# Nanobody designs against an Arm DNA-binding domain

The target is the Arm DNA-binding domain-containing protein of *Vibrio parahaemolyticus*.

Target sequence: MTITERALKSKNNFPTDKPHQDLADGGGLLARFYKSGKISFCYRFRWQGKQAILTIGTYPQVSLKEAREVHREAKKMLARENEHPLLCTMEQA

Starting nanobody, numbered sequentially: QVQLVESGGGLVQPGGSLRLSCAASGSIARFLRIGWYRQAPGEQRESVASMILLRFINYADSVKGRFTISRDNAKNTVALQMNSLKPEDTAVYYCHADIYYHGGLGDYWGQGTQVTVSS

Predicted starting complex, target first:
Amino acid sequence: MTITERALKSKNNFPTDKPHQDLADGGGLLARFYKSGKISFCYRFRWQGKQAILTIGTYPQVSLKEAREVHREAKKMLARENEHPLLCTMEQA
Amino acid sequence: QVQLVESGGGLVQPGGSLRLSCAASGSIARFLRIGWYRQAPGEQRESVASMILLRFINYADSVKGRFTISRDNAKNTVALQMNSLKPEDTAVYYCHADIYYHGGLGDYWGQGTQVTVSS
Repeated sequence: MTITERALKSKNNFPTDKPHQDLADGGGLLARFYKSGKISFCYRFRWQGKQAILTIGTYPQVSLKEAREVHREAKKMLARENEHPLLCTMEQA
Repeated sequence: QVQLVESGGGLVQPGGSLRLSCAASGSIARFLRIGWYRQAPGEQRESVASMILLRFINYADSVKGRFTISRDNAKNTVALQMNSLKPEDTAVYYCHADIYYHGGLGDYWGQGTQVTVSS
């Protein structure tokens, strides 16, 4: 299932007893719908065994297209850093 | 250990300008997200400007067109140019970063720098 503009434009699209609901776009990208009506794009990922989340921005100030672009670039950058862990060790000196 | 150090705060008249700088010291990891928050007395801390992957920029509506976040040529350094300052911009400004490194992902805050806009 992927995020659509129709879902993003629907207020109260996810009525629930929870404080928010997430709609996945794949690869860790999601839209988080809050009870307040706020919609945030987030990237959930794992980094060296730990789960982490990057807040990308709030719809509509950040469009779905922009969120997907940030997600793609974040995945590429984190993959490179994971392949070269020794660089991080040298930077601590 | 990463430390974030802000500089450039001060007192300025309405309509004036200030430039804040934030430098990371210690561990030199890549910034996933870096930016500026502010907090006025009695108010909640709010996001002002942010930069993701040192490329993708977001601004609060209240500062758009007046503030510009930019990357300095130096590594791990980000600046906030604040133009057309208003009394409502008075706050403590904090640098904040999500930084990844060989042992994890860190969430770091600076100690803050006071910005006062007063006639």

Every structure and outcome below is computed, and none has been measured in a laboratory.

## CDR3 and CDR1 at the target's strands

For the G104E variant, the interface with the target is predicted to bind far worse than in the starting design, the first incumbent. In the binder's CDR3, G104 makes a backbone hydrogen bond to target W47, whereas the variant cannot be placed reliably. Glycine may allow a backbone shape or close approach that glutamate hinders.

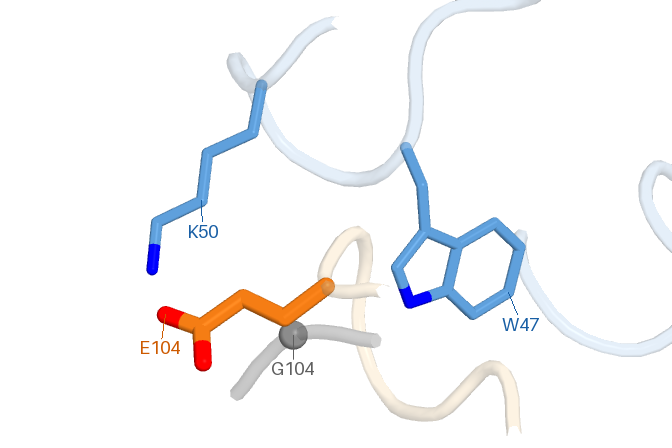
G104E, laid onto the earlier pose near target W47 and K50, with the old side chain gray, the new one orange and target residues blue. Dashes in these pictures mark polar contacts in a single prediction; the text follows the consensus of the predictions, so the two can differ.

Judged against the incumbent, Y101R greatly diminishes predicted binding. This CDR3 tyrosine also bonds to target W47 through its backbone, and the arginine variant has no dependable pose. The backbone contact alone does not explain why the side chain matters.

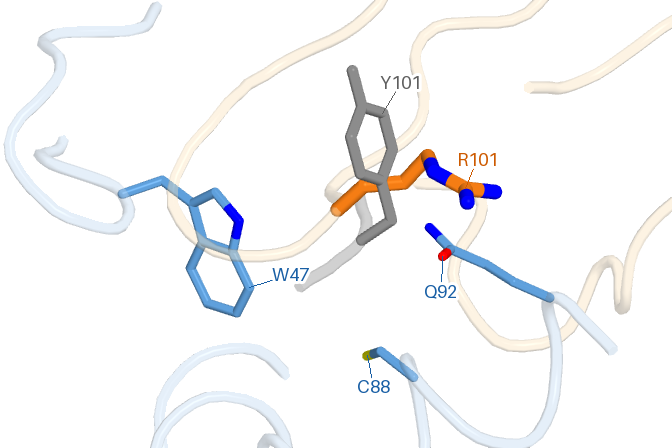
Y101R, laid onto the earlier pose, with target W47, C88 and Q92.

With R33N, the modelled complex seems more loosely bound. In CDR1, R33 rests against target L54, and the asparagine variant's placement is uncertain. The shorter side chain may give up that packing, although this is only an inference.

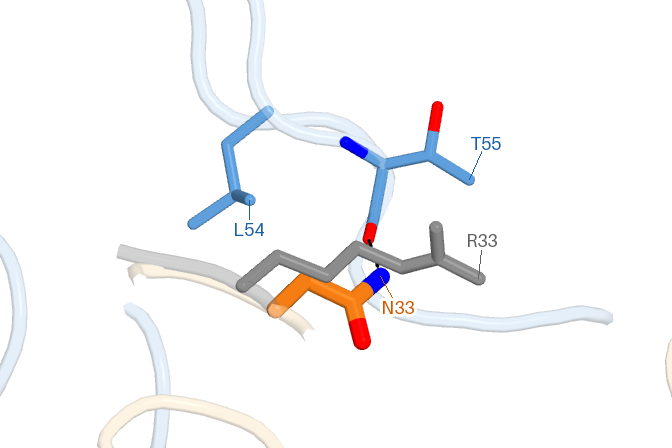
R33N beside target L54 and T55.

The Y100V variant, set against the incumbent, is a stronger predicted binder and takes its place. In CDR3, tyrosine lies against target W47, M77, L78 and E81, while valine keeps only W47 and L78. Binder L32 now reaches target M77, binder R55 forms a salt bridge with target E69, and the backbone of binder H102 bonds to target E81, though H102 leaves target C88. A compact hydrophobic residue may let the surrounding loops settle more closely.

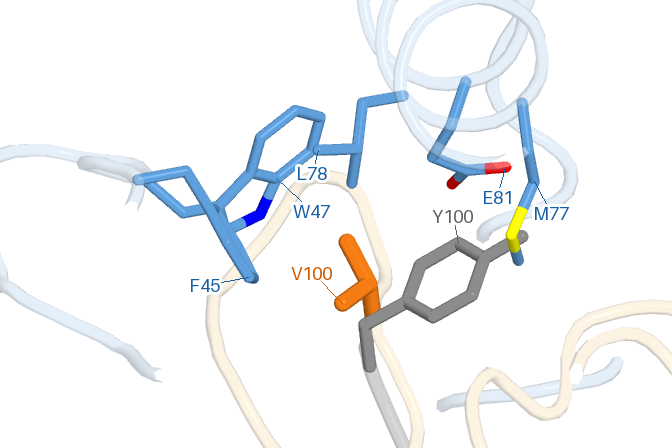
Y100V among target F45, W47, M77, L78 and E81.

## The loops around the target's helix

After R30L, R33P and L53I together, predicted binding is sharply reduced, and no reliable pose emerges. In the incumbent, R30 of CDR1 pairs with target E81 and contacts M77 and L86, despite the like charge of target R80 nearby. Binder R33 touches target L54, and L53 of CDR2 covers target E73, A74 and M77. The lost charge, proline's rigidity or isoleucine's different branching could each contribute.

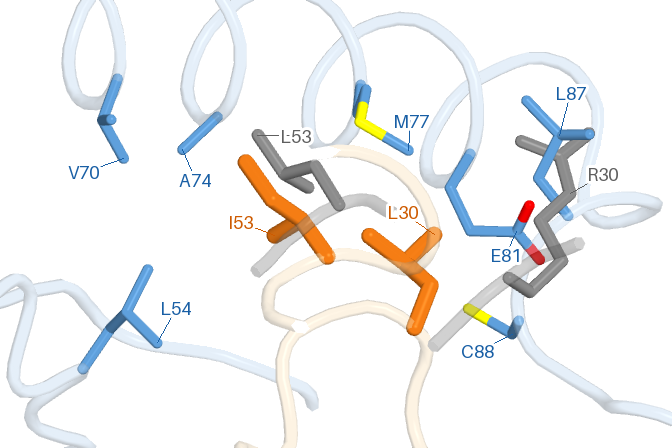
R30L and L53I, with target residues including A74, M77, E81 and L87.

For the R55L variant, the interface is expected to bind worse. This CDR2 arginine forms salt bridges with target E69 and E73. Leucine cannot, and instead meets target F45 in a different pose, suggesting that the charge helps orient the nanobody on the acidic face of the helix.

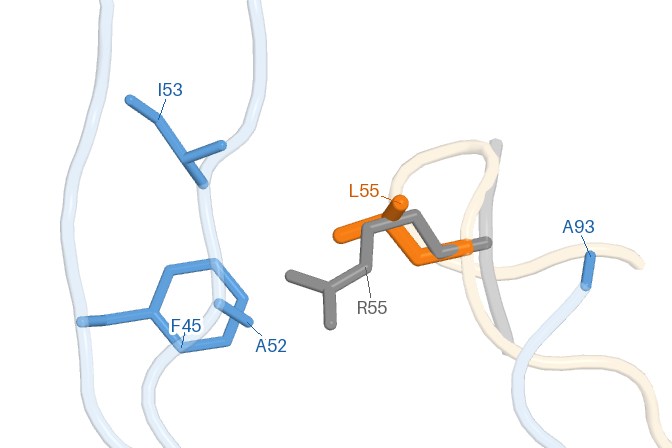
R55L, with the old binder laid onto the new pose, near target F45, A52, I53 and A93.

Judged against the incumbent, L32I, I99Y and G103N together greatly weaken predicted binding. Before the swaps, L32 of CDR1 sits against target F45 and M77, while in CDR3, I99 contacts target M90 and G103 grazes target Q48. Afterwards the pose is unresolved. Altered branching or added bulk may disturb the fit, but no single swap can be blamed.

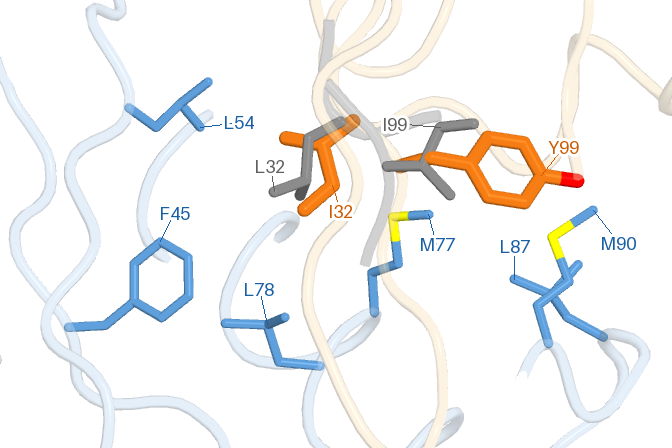
L32I and I99Y, with target residues including F45, M77 and M90.

With F56Y, the modelled complex seems more tightly bound, and this design becomes the incumbent. The CDR2 ring still lies along target E69, V70 and E73, and tyrosine adds a hydrogen bond to E69. Binder R30 also gains packing against target R80 and E81. A ring with a polar tip appears to suit this mixed hydrophobic and acidic surface.

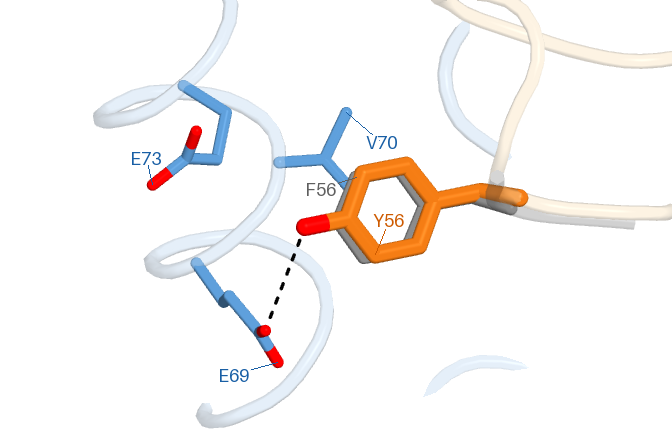
F56Y against target E69, V70 and E73.

The I52V variant is predicted to be an equivalent binder and is not retained. Both side chains at this CDR2 position contact target L54 and I56, so isoleucine's extra carbon seems dispensable. Binder R30 loses its packing on target R80, and binder L53 its contact with target M77, without evident cost.

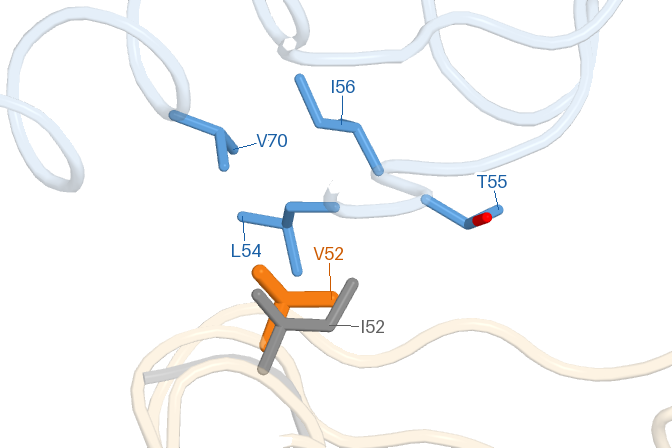
I52V near target L54, T55, I56 and V70.

## CDR3, CDR1 and the target's loops

Predicted binding after D98L is reduced. The CDR3 aspartate has no consistent partner on the target, whereas leucine reaches target L54. However, binder R30 no longer packs against target R80, and binder H102 loses a backbone bond to target Q48. The aspartate may support the loop's shape, which would explain why an added hydrophobic contact does not pay.

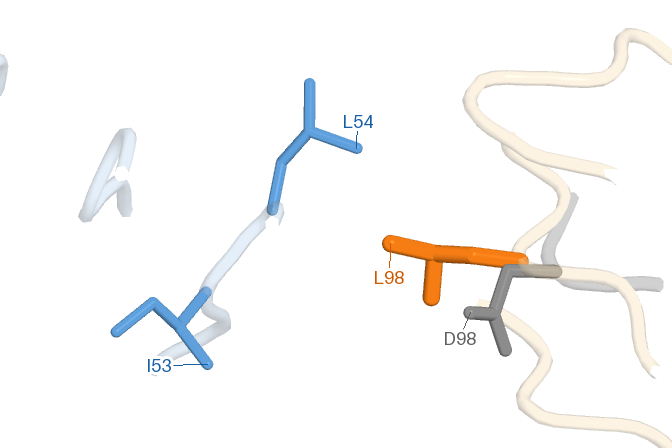
D98L beside target I53 and L54.

For the variant combining V100Y, H102S and G104R, the interface is predicted to bind far worse, and the nanobody finds no dependable position. In the incumbent's CDR3, V100 contacts target W47, M77 and L78, H102 bonds through its backbone to target Q48 and E81 and touches P85, and G104 bonds to target W47. Restoring tyrosine and replacing glycine both echo earlier, less favorable choices, but their effects cannot be separated from that of serine.

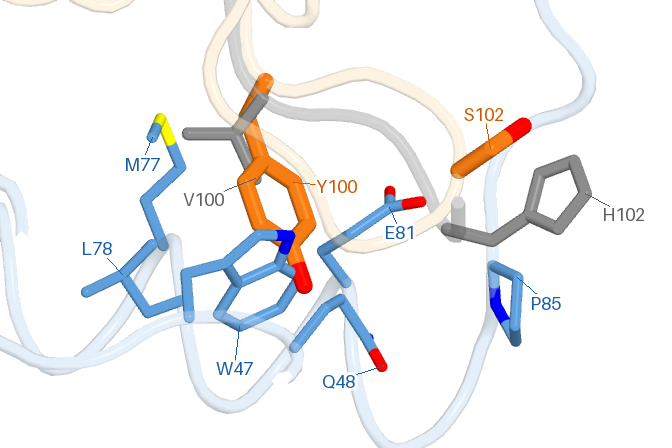
V100Y and H102S, laid onto the earlier pose, with target residues including W47, Q48, E81 and P85.

Judged against the incumbent, F31V makes no appreciable change to predicted binding and is set aside. Either residue at this CDR1 position only brushes target M77, so the ring probably contributes little in this pose. Contacts between binder R30 and target R80, and between binder R55 and target E73, lapse.

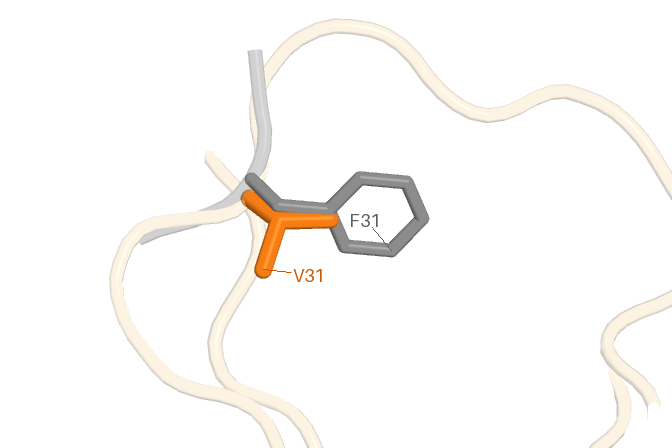
F31V, with no target residue close enough to be drawn.

With Y101V, the modelled complex seems more loosely bound. Valine keeps the backbone bond to target W47 and adds packing against target C88 and M90, while binder G103 gains a backbone bond to target Q48. Against this, binder H102 loses its bond to that glutamine, R30 its packing on target R80, and R55 its salt bridge with target E73. Since arginine also fares poorly here, tyrosine may help organize CDR3.

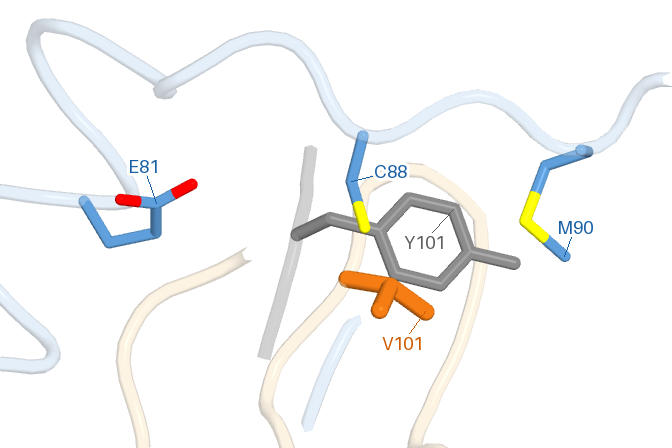
Y101V near target E81, C88 and M90.

The variant carrying I28G, R33E and H102R is a stronger predicted binder and becomes the incumbent. In CDR1, I28 has no stable target contact, but glycine forms a backbone-to-backbone hydrogen bond with target L87. Binder position 33 only skims target L54 before and after, so arginine is not essential there. In CDR3, R102 trades histidine's backbone bonds and packing for glancing contacts with target Q48, E81, P85 and L87. Glycine's new bond is a plausible contributor, but no design isolates it.

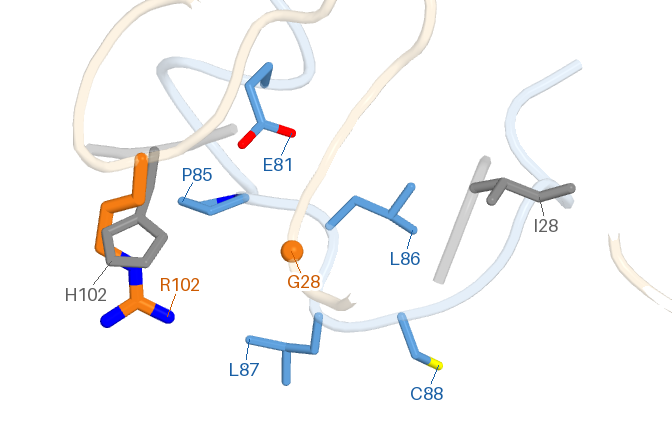
H102R and I28G, with target E81, P85, L86, L87 and C88.

Predicted binding after F31Y is essentially unchanged, and the incumbent stays. Binder F31 now lies against target M90 and makes a backbone bond to target Q92, whereas tyrosine merely grazes target M77. The contacts do not explain why this loss costs so little.

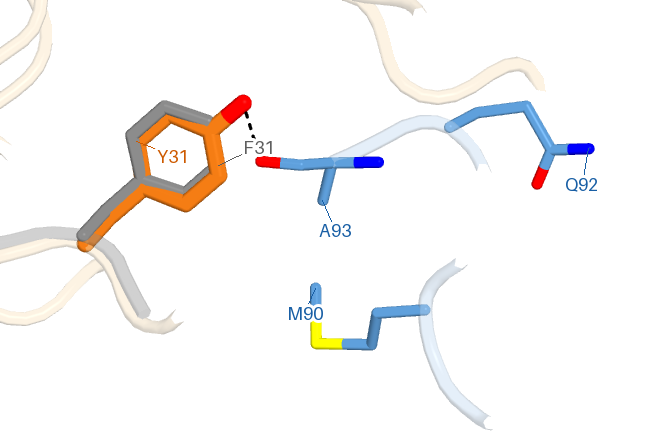
F31Y near target M90, Q92 and A93.

## The strand edge and the helix face

For G104E, now made on the current incumbent, the interface is again predicted to bind far worse. Glutamate loses the backbone bond to target W47 and only brushes W47 and Q48, while binder G103 takes up a bond to W47. Binder L32 shifts from target L54 toward L78, and binder V100 gains target E81. Binder R30 and L53 lose target L86 and M77, respectively. A side chain at position 104 seems to displace CDR3, with effects across the interface.

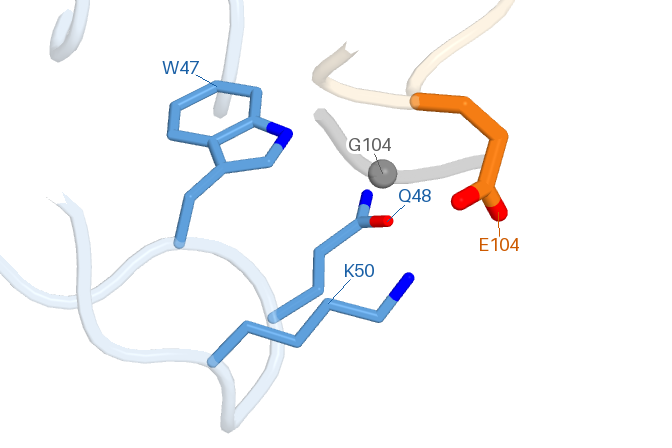
G104E beside target W47, Q48 and K50.

Judged against the incumbent, L53W greatly diminishes predicted binding. The CDR2 leucine fits against target E73, A74 and M77, and the tryptophan variant cannot be positioned with confidence. Its large ring system probably exceeds the room on this helix face.

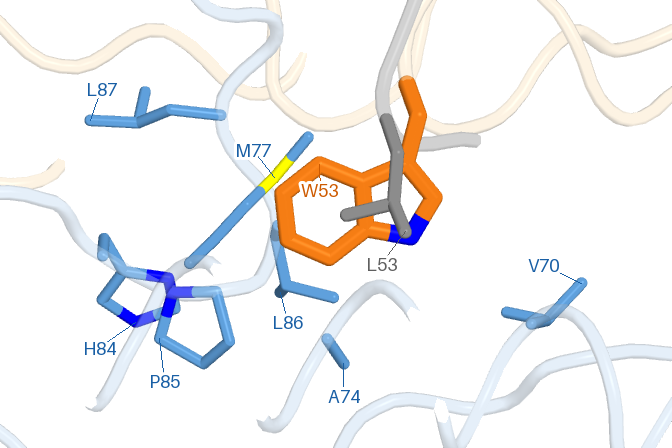
L53W, with target residues including V70, A74, M77 and L86.

## What the predictions favor

The best design carries I28G, R33E, F56Y, Y100V and H102R. It is predicted to bind far better than the starting nanobody, with a confidently modelled interface.

Final sequence: QVQLVESGGGLVQPGGSLRLSCAASGSGARFLEIGWYRQAPGEQRESVASMILLRYINYADSVKGRFTISRDNAKNTVALQMNSLKPEDTAVYYCHADIVYRGGLGDYWGQGTQVTVSS

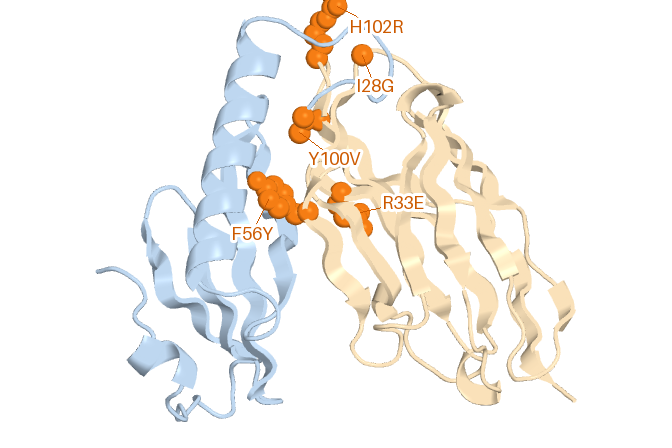
The final complex, with the target pale blue, the binder pale orange and side chains that differ from the start as orange spheres.

The predictions favor modestly sized hydrophobic side chains against the target's F45, W47, L54, M77 and L78, supplied by binder L32, I52, L53, V100 and L105. Valine is preferred to tyrosine at position 100 and is tolerated at 52. The acidic residues of the target's helix suit charged or polar partners: binder R55 and Y56 at target E69, and binder R30 at target E81, although R30 is never varied alone.

Backbone bonds complete the modelled interface, from binder Y101 and G104 to target W47 and from binder G28 to target L87. The last arrives in a combined swap, so its own value is uncertain. Binder position 31 accepts either valine or tyrosine. The predictions argue against replacing binder G104 or Y101, enlarging L53 to tryptophan, and exchanging R55 or D98 for leucine, even where a swap creates a new hydrophobic contact.